# Mutating a minibinder against a Tersicoccus TfoX N-terminal domain-containing protein

The target is a TfoX N-terminal domain-containing protein from Tersicoccus, possibly just one domain of it.

Target sequence: MGSGAELFERIAGDVATGPGVTRGRMFHAPDLRVHGKVFAFVGRDGRLIVKLPPERVQQVLAEGEGDLVELGGRRMREWVGLCGAASGDGAPDGAAAEGPGAGTGVERRWRAAVDDACAYVRRLHEP

Starting minibinder: GPTLYELALRDAKAYIARKRRRGENADVLSEEEVLYLARRFVRKQNEKDLEKIKYIFMVIVIEL

Modelled complex:
Amino acid sequence: MGSGAELFERIAGDVATGPGVTRGRMFHAPDLRVHGKVFAFVGRDGRLIVKLPPERVQQVLAEGEGDLVELGGRRMREWVGLCGAASGDGAPDGAAAEGPGAGTGVERRWRAAVDDACAYVRRLHEP
Amino acid sequence: GPTLYELALRDAKAYIARKRRRGENADVLSEEEVLYLARRFVRKQNEKDLEKIKYIFMVIVIEL
Repeated sequence: MGSGAELFERIAGDVATGPGVTRGRMFHAPDLRVHGKVFAFVGRDGRLIVKLPPERVQQVLAEGEGDLVELGGRRMREWVGLCGAASGDGAPDGAAAEGPGAGTGVERRWRAAVDDACAYVRRLHEP
Repeated sequence: GPTLYELALRDAKAYIARKRRRGENADVLSEEEVLYLARRFVRKQNEKDLEKIKYIFMVIVIEL
């Protein structure tokens, strides 16, 4: 697990205190669920994968904040991968080169996206 | 030809339809069911990367 997974665990610990929000896992990929429906998880590459309305996915892509999720040749319209911290598969020599602000910036963006995804999925499953 | 996603989606839908015909709840598929679908798909399509196929099915069942 890379640094993205560690960041997700911190965020999930705070978010899971919300109403109807639970933590889960499928194939060792940790996730967040609202009323049993997954809205966020950590992808295989250590990026945060969140479910958002298609127009919000397009905004994230247009701003350069993340990438489309593509699975088996299909570009997913309601899922987007957000860039995380530096490489999660090795300890770089200059781990402190970015400074505290870089990690803070990523965490702020991930928390906002997780909150938006939770709200969206909660809306999808309300009467 | 169809994409891996489209073939996996077809298989997942067929599995869900069969479950419902038996009177079983298919609103949420278990990890074991996703693994079953992935292993069957790997063999049927001559795929080598089971982990990739598991992720495809995982996302499909989340979407369904």

Every structure here is a computed model, and every binding outcome is a prediction drawn from those models rather than a measurement.

## 1. V34M

Carrying V34M, the binder is predicted to bind about as well as the incumbent, the best design so far, which for now is the starting sequence.

Val34, in the binder's second helix, rests against Phe27 in a target loop. The longer methionine reaches target Met26 as well, but the pose shifts. Binder Glu31, Val59 and Ile62 find new contacts, while in the first helix Leu4 loses its backbone hydrogen bond to target Gly72 and Tyr5 leaves target Leu71. The gains and losses may simply cancel. The starting design stays.

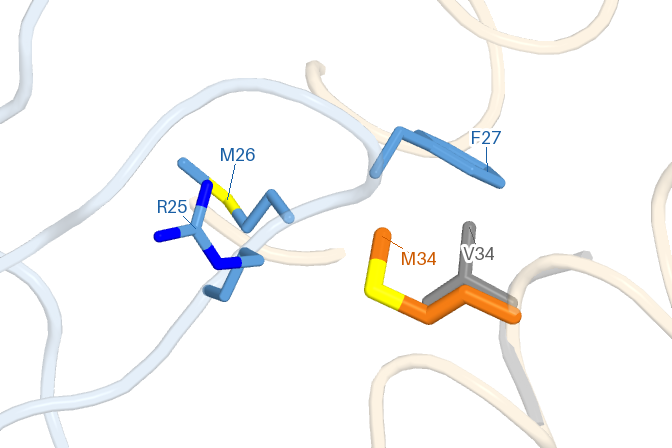
V34M by target Arg25, Met26 and Phe27, with the old binder overlaid on the new pose; in close-ups, old side chains are gray, new ones orange and target residues blue. Throughout, dashed lines are the polar contacts of just the one model drawn; the discussion ignores those that don't recur across predictions.

## 2. Y55E and V59I

Computationally, the binder carrying Y55E and V59I binds comparably to the incumbent.

Both positions lie in the binder's third helix. Tyr55 leans on target Arg44, whereas the glutamate touches Leu71 instead. Isoleucine at 59 keeps valine's contact with target Leu71 and, being a carbon larger, also reaches Phe41. The pair brings no clear predicted gain, and neither mutation is kept.

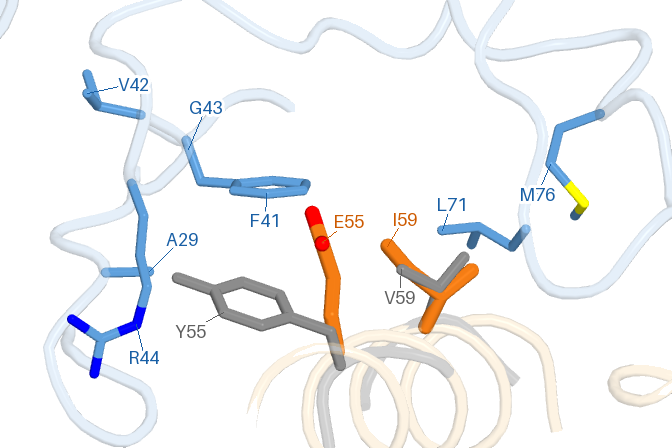
Y55E and V59I with target Phe41, Arg44, Leu71 and nearby residues.

## 3. D27N and E31R

Together, D27N and E31R are expected to weaken binding.

Asp27, in a binder loop, only grazes target Lys37. Glu31, in the second helix, lies against target Phe27 and hydrogen-bonds to its backbone. The mutant cannot be placed reliably on the target, so its contacts are unknown. Arginine cannot accept a hydrogen bond as glutamate does, which may matter, but the two mutations share the result. Both are dropped.

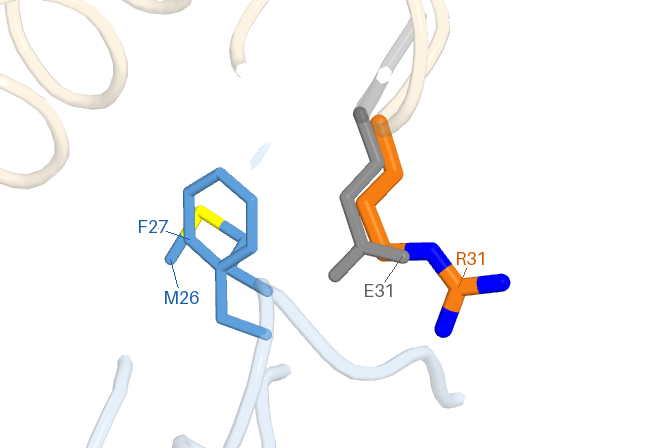
E31R beside target Met26 and Phe27.

## 4. D27Q and V34F

Within the binder, the D27Q and V34F changes decrease its predicted affinity for the target.

The loop aspartate near target Lys37 again loses its charge, and the valine against target Phe27 becomes a large aromatic. No dependable pose emerges. Methionine was tolerated at 34, so a rigid ring may be harder to fit than a flexible chain, though D27Q could equally be responsible. The incumbent stands.

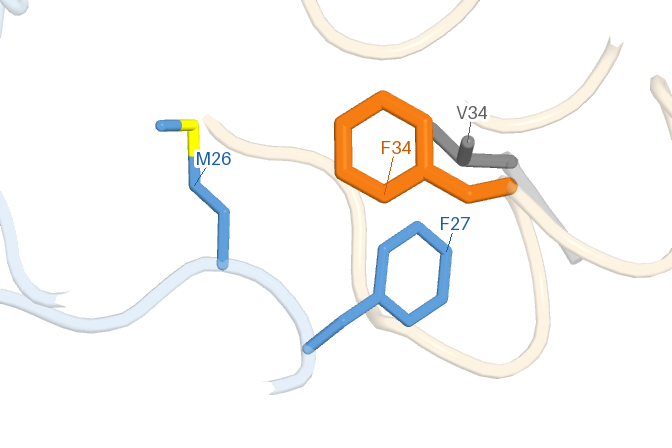
V34F beside target Met26 and Phe27.

## 5. Y5K and E51L

With Y5K and E51L, the binder's modeled hold on the target loosens sharply.

Binder Tyr5 nestles against a target loop, touching Leu71, Gly72, Arg74 and Met76, and makes a backbone-to-backbone hydrogen bond with Gly72. Glu51, in the third helix, merely brushes target Arg44. The mutant's placement is uncertain. Y5K is the likelier culprit, since it removes a well-used ring and puts a positive charge near Arg74, but this pair cannot prove it. Neither is kept.

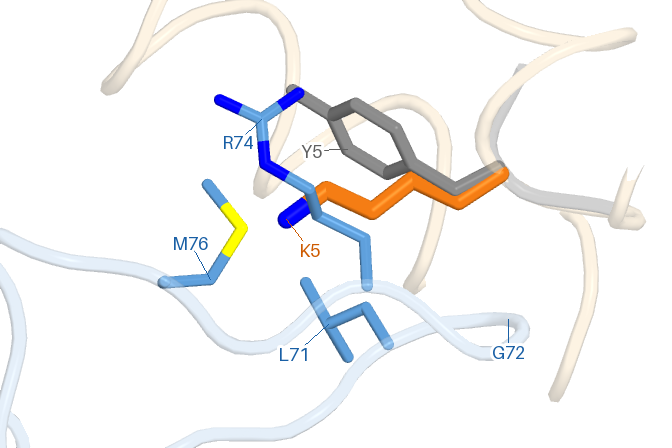
Y5K with target Leu71, Gly72, Arg74 and Met76, the mutant overlaid on the earlier design's pose.

## 6. M58S

The M58S mutant, set against the incumbent, is a weaker predicted binder of the target.

Met58 extends from the binder's third helix into a hydrophobic patch made of target Met26, Phe27 and Phe41. With serine there, the model finds no convincing way to dock the binder. A short polar side chain probably leaves that patch unfilled. Methionine stays.

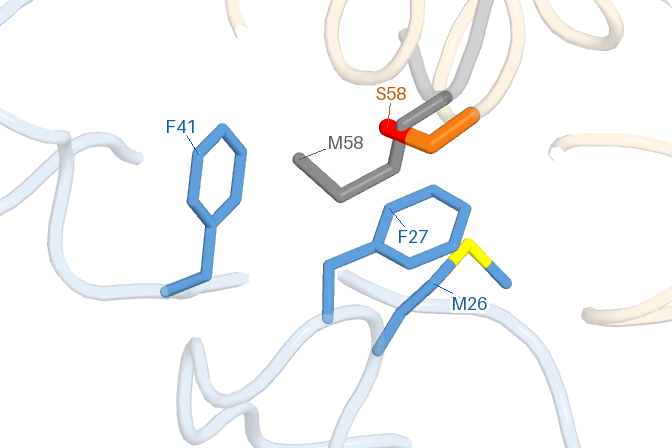
M58S with target Met26, Phe27 and Phe41, the mutant overlaid on the earlier design's pose.

## 7. I62N

Carrying I62N, the binder is predicted to bind far better than the incumbent.

Ile62, near the end of the third helix, makes only nonpolar contacts, with target Val38 and Trp79. Asparagine gives up Trp79 but still sits against Val38, and it adds hydrogen bonds: its side chain bonds to the backbone of Val38, and its own backbone bonds to target Lys37.

Those target residues belong to a strand, and an exposed strand backbone offers polar groups that an amide can satisfy and a hydrocarbon cannot. That likely explains the gain, and it shows why a site with greasy neighbors need not call for a greasy side chain. The I62N mutant becomes the incumbent.

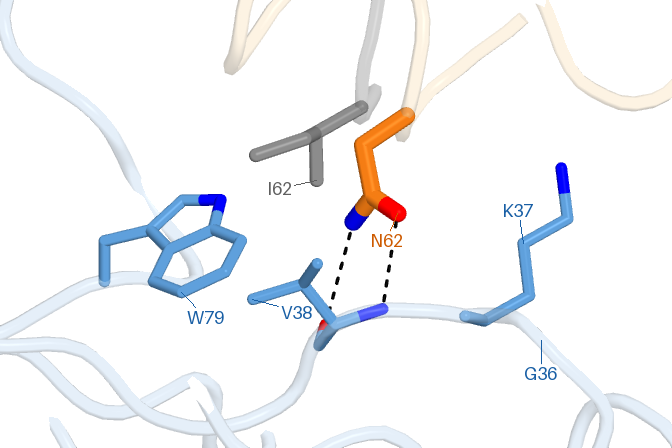
I62N with target Gly36, Lys37, Val38 and Trp79.

## 8. T3Q and E63V

Computationally, the binder carrying T3Q and E63V binds much less favorably than the incumbent.

Thr3, just before the binder's first helix, touches target Gly73, while glutamine finds no lasting partner. Glu63, in the third helix, forms a salt bridge with target Lys51 and a hydrogen bond with Trp79, despite lying near the like-charged Glu78. Valine can make neither bond and hardly reaches Lys51. A new salt bridge from binder Glu6 to target Arg74 apparently cannot make up for these losses. Both mutations are discarded.

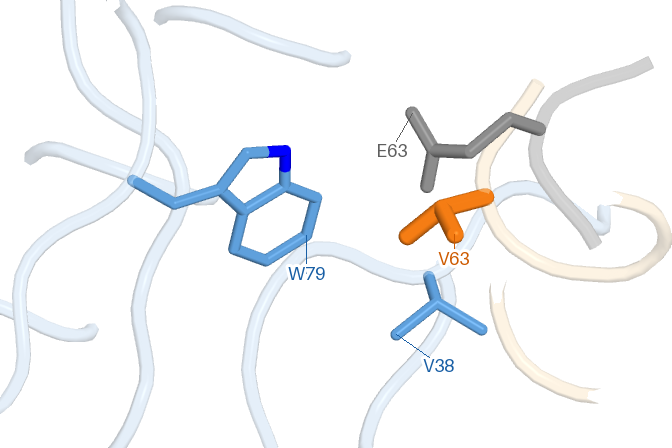
E63V near target Val38 and Trp79, with the old binder overlaid on the new pose.

## 9. E51D and E63L

E51D with E63L is expected to weaken binding greatly.

Shortening binder Glu51 removes its faint contact with target Arg44. Leucine at 63 settles against target Val38 and Trp79, but the salt bridge and hydrogen bond of the glutamate are gone. Next door, binder Asn62 loses its bond to target Lys37. Nonpolar contact seems a poor substitute for this polar network, even with binder Met58 now touching target Phe27. The incumbent is unchanged.

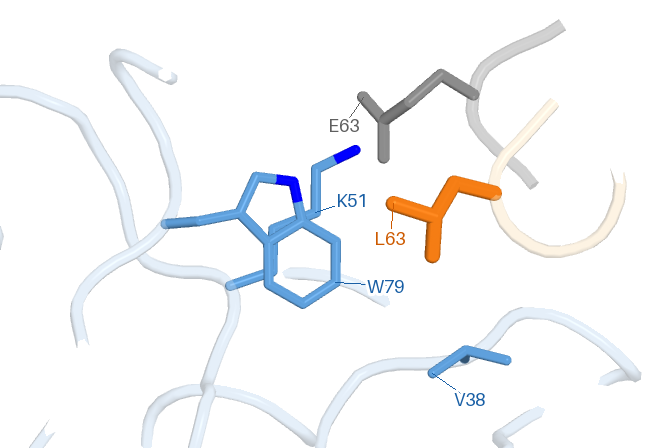
E63L with target Val38, Lys51 and Trp79.

## 10. L35F and E63L

Within the binder, the L35F and E63L changes markedly decrease its predicted affinity.

At 35, in the second helix, phenylalanine skims target Phe27 just as leucine did. Leu63 again trades polar bonds for contact with target Val38 and Trp79, and this time binder Asn62 loses its hydrogen bonds to both Lys37 and Val38. Binder Ile56 and Met58 pick up contacts with target Gly72 and Phe27, but the mutant is not kept. Replacing Glu63 is the common thread in these three pairs, although none tests it alone.

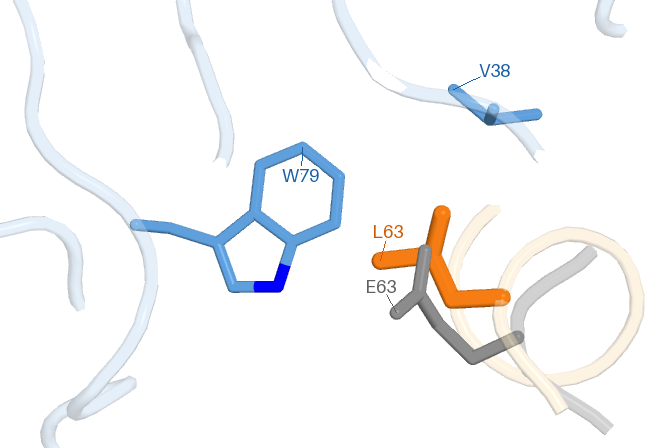
E63L near target Val38 and Trp79, with the old binder overlaid on the new pose.

## 11. M58I

With M58I, the binder's predicted hold on the target loosens.

In the incumbent, Met58 contacts target Met26 and Phe41. Isoleucine keeps Met26 and touches Phe27, but no longer meets Phe41. Taken with the serine result, this suggests that the position needs reach as well as hydrophobicity, which a long, unbranched methionine supplies. Met58 is retained.

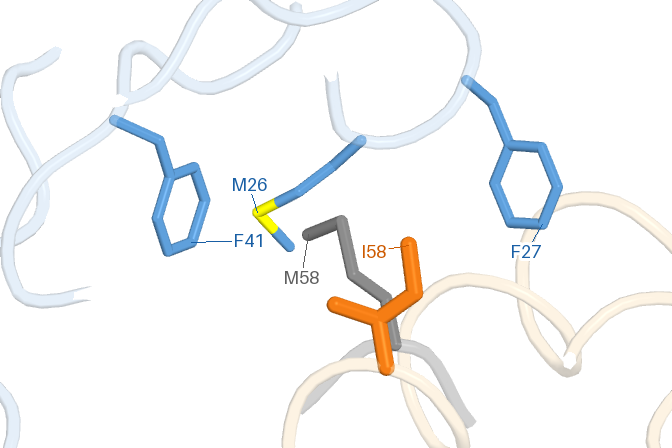
M58I with target Met26, Phe27 and Phe41.

## 12. I56S

The I56S mutant, set against the incumbent, is predicted to be a much weaker binder.

Ile56, in the third helix, lies against target Leu71, and the serine mutant has no trustworthy pose. That one contact seems modest for so large an effect. Serine would leave Leu71 less covered, and as a poorer helix former it might also unsettle the binder itself. Isoleucine stays.

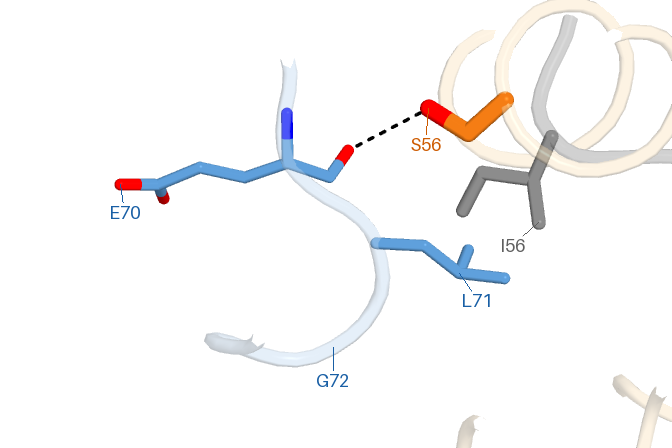
I56S with target Glu70, Leu71 and Gly72.

## 13. Y5Q

Carrying Y5Q, the binder is predicted to bind far worse than the incumbent.

This changes Tyr5 alone, and the model can no longer seat the binder with any certainty. Glutamine is neutral, so no added positive charge is needed to spoil this site. The likely loss is the broad ring that spans target Leu71, Gly72, Arg74 and Met76. The mutation is dropped.

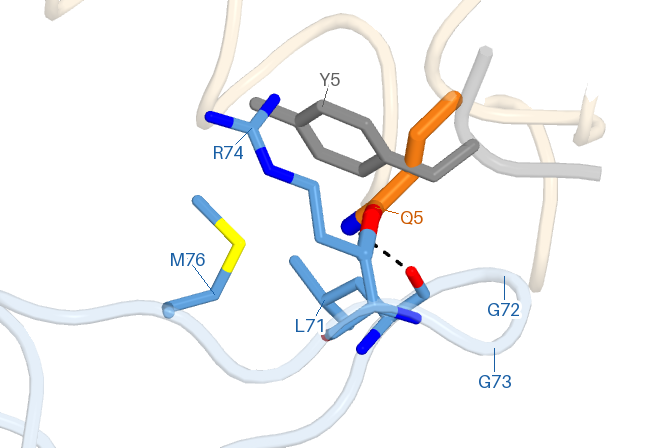
Y5Q with target Leu71, Gly72, Gly73, Arg74 and Met76.

## 14. L35V and K54E

Computationally, the binder carrying L35V and K54E binds about as favorably as the incumbent.

Valine at 35 meets target Phe27 more fully than leucine did, and position 54, in the third helix, touches that ring as either lysine or glutamate. Binder Glu51 gains a salt bridge to target Arg44 and binder Met58 reaches target Val38, while binder Glu31 slips off the Phe27 ring. These two positions appear fairly forgiving, but the incumbent stays.

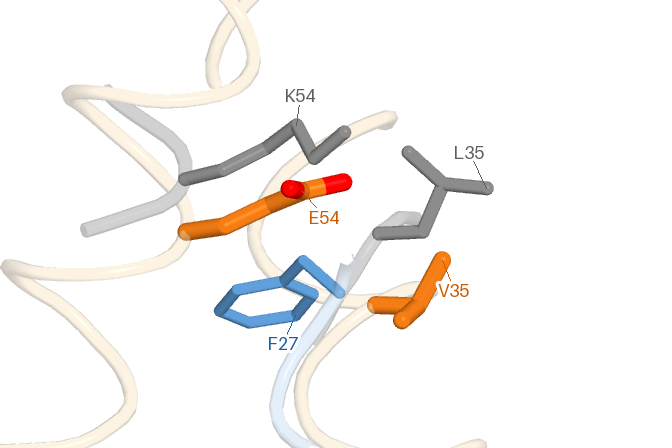
L35V and K54E around target Phe27.

## 15. Y5I

Y5I is expected to weaken binding severely.

Isoleucine still touches target Leu71 and Arg74, but loses tyrosine's contacts with Gly72 and Met76. The backbone hydrogen bonds from binder positions 4 and 5 to Gly72 both disappear, and a new contact between binder Met58 and target Phe27 does not compensate. Hydrophobicity alone seems insufficient: the flat ring probably holds the loop where the two backbones can pair. Tyr5 remains.

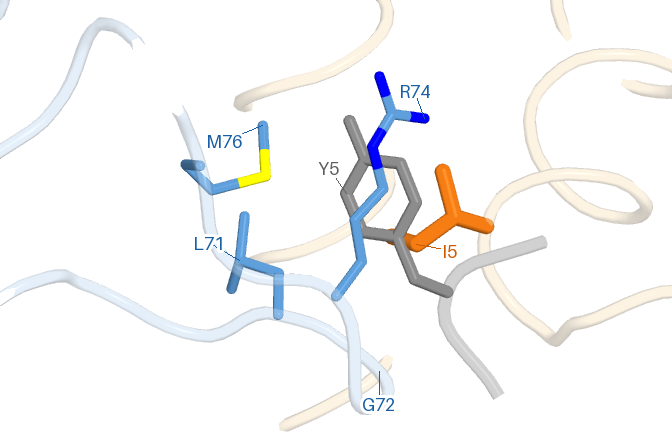
Y5I with target Leu71, Gly72, Arg74 and Met76.

## 16. R39E and Y55E

Within the binder, the R39E and Y55E changes increase its predicted affinity for the target.

Position 39, in the second helix, has no consistent target contact before or after. Tyr55 lies against target Phe41, Gly43 and Arg44, while Glu55 touches Arg44 and Leu71. Binder Val34 also gains a contact with target Met26.

These contacts do not readily explain the improvement. A more negative binder may suit the arginines and lysines around the site, though Glu55 shows no salt bridge. Y55E made no clear difference alongside V59I in the starting design, so neither mutation can claim the credit alone. Both are carried into the new incumbent.

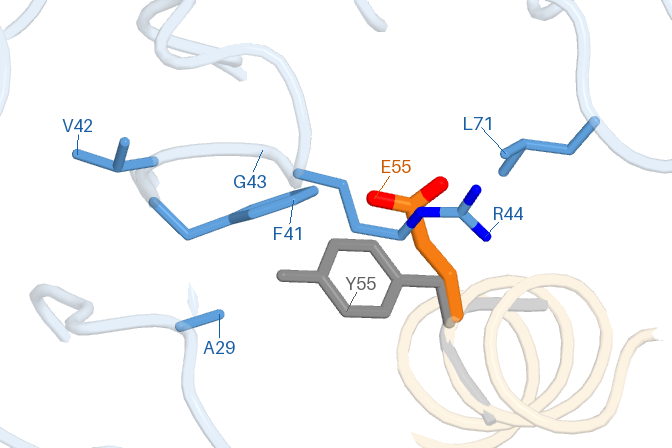
Y55E with target Phe41, Gly43, Arg44, Leu71 and nearby residues.

## 17. D27A and E31T

With D27A and E31T, the binder's modeled hold on the target loosens.

Binder Asp27 now hydrogen-bonds to target Lys37 through its backbone, and alanine preserves that bond. The shorter threonine at 31 still touches target Phe27, but loses Glu31's hydrogen bond to its backbone and the contact with Met26. The visible damage is at 31, although removing a negative charge near Lys37 could contribute too. Neither mutation is kept.

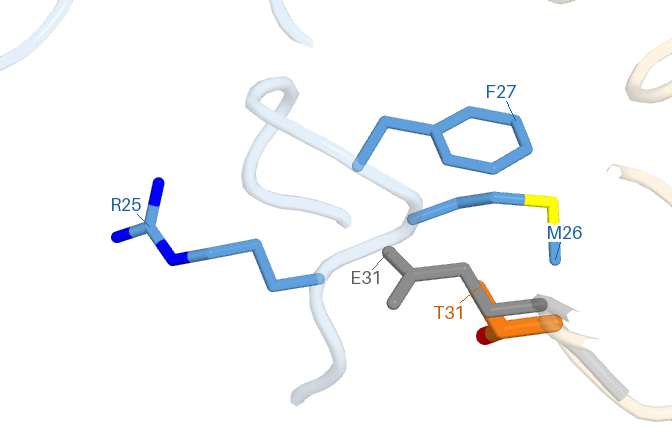
E31T with target Arg25, Met26 and Phe27.

## 18. E63Q

The E63Q mutant, set against the incumbent, is a weaker predicted binder.

Glutamine has nearly the shape of glutamate without the charge. It loses the salt bridge to target Lys51 and the hydrogen bond to Trp79, and only brushes both residues. Any relief from repulsion by target Glu78 seems too small to pay for that. This single mutation supports what the valine and leucine mutants suggested: the carboxylate itself matters. Glu63 stays.

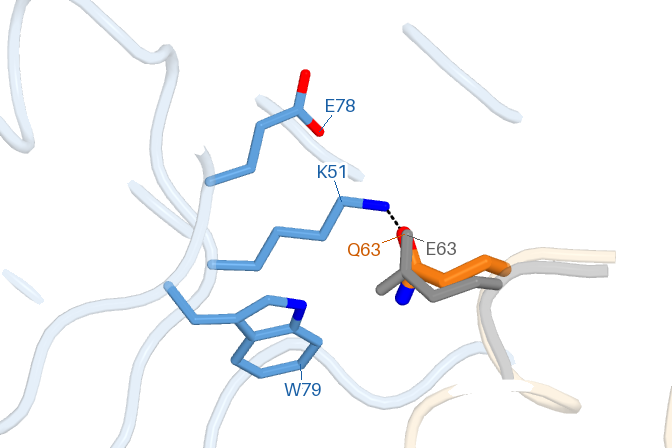
E63Q with target Lys51, Glu78 and Trp79.

## 19. Y5Q

Carrying Y5Q on top of R39E and Y55E, the binder is predicted to bind far worse than the incumbent.

Tyr5 still covers target Leu71, Gly72, Arg74 and Met76 in the incumbent, and glutamine again leaves the pose unresolved. The gains elsewhere apparently do not lessen the need for this ring, and the mutation is rejected.

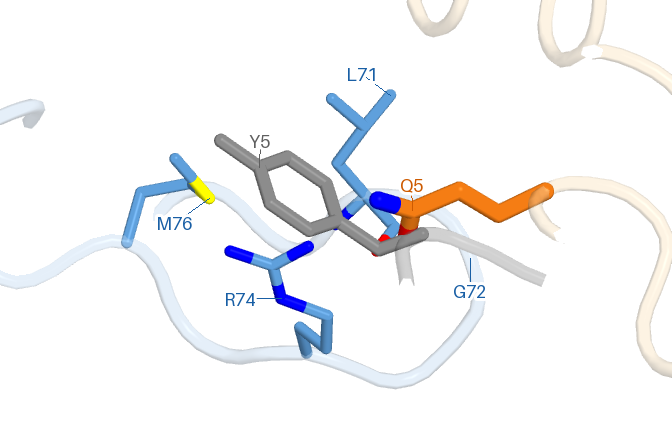
Y5Q with target Leu71, Gly72, Arg74 and Met76.

## The best design

The best design is mutant 16, which carries I62N, R39E and Y55E. It is predicted to bind far better than the starting design, with a confidently modeled interface.

Final sequence: GPTLYELALRDAKAYIARKRRRGENADVLSEEEVLYLAERFVRKQNEKDLEKIKEIFMVIVNEL

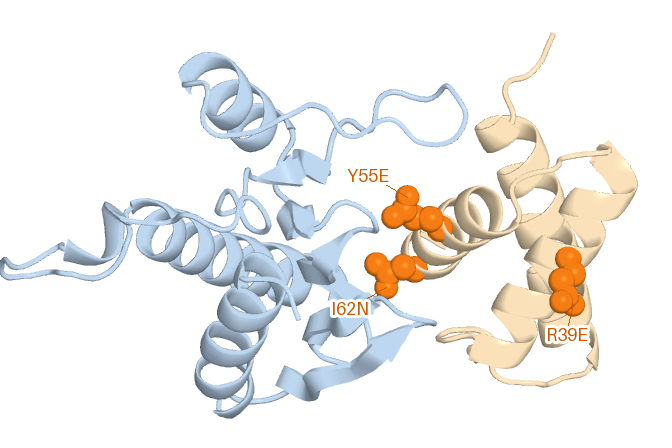
The final complex, with the target in pale blue, the binder in pale orange and side chains that differ from the start as orange spheres.

## What this target wants

The predictions favor a binder with a few well-fitted nonpolar anchors and precisely placed polar groups. Against the target loop from Leu71 to Met76, they favor tyrosine at binder position 5, backbone hydrogen bonds from positions 4 and 5 to Gly72, and a hydrophobic residue such as isoleucine at 56. Over target Met26 and Phe41, they favor the long, flexible Met58.

At the end of the third helix, the preference is polar: asparagine at 62 to bond with the target strand at Lys37 and Val38, and glutamate at 63 for target Lys51 and Trp79. Binder Glu31, bonded to the backbone of target Phe27, also looks worth keeping, though it was only ever changed together with Asp27. Glutamates at 39 and 55 are favored as a pair, while positions 34, 35, 54 and 59 tolerate some substitutions.

The models argue against replacing the Tyr5 ring with a polar or aliphatic side chain, putting serine at 56, shortening or branching Met58, and removing the charge at 63, even in exchange for more hydrophobic contact.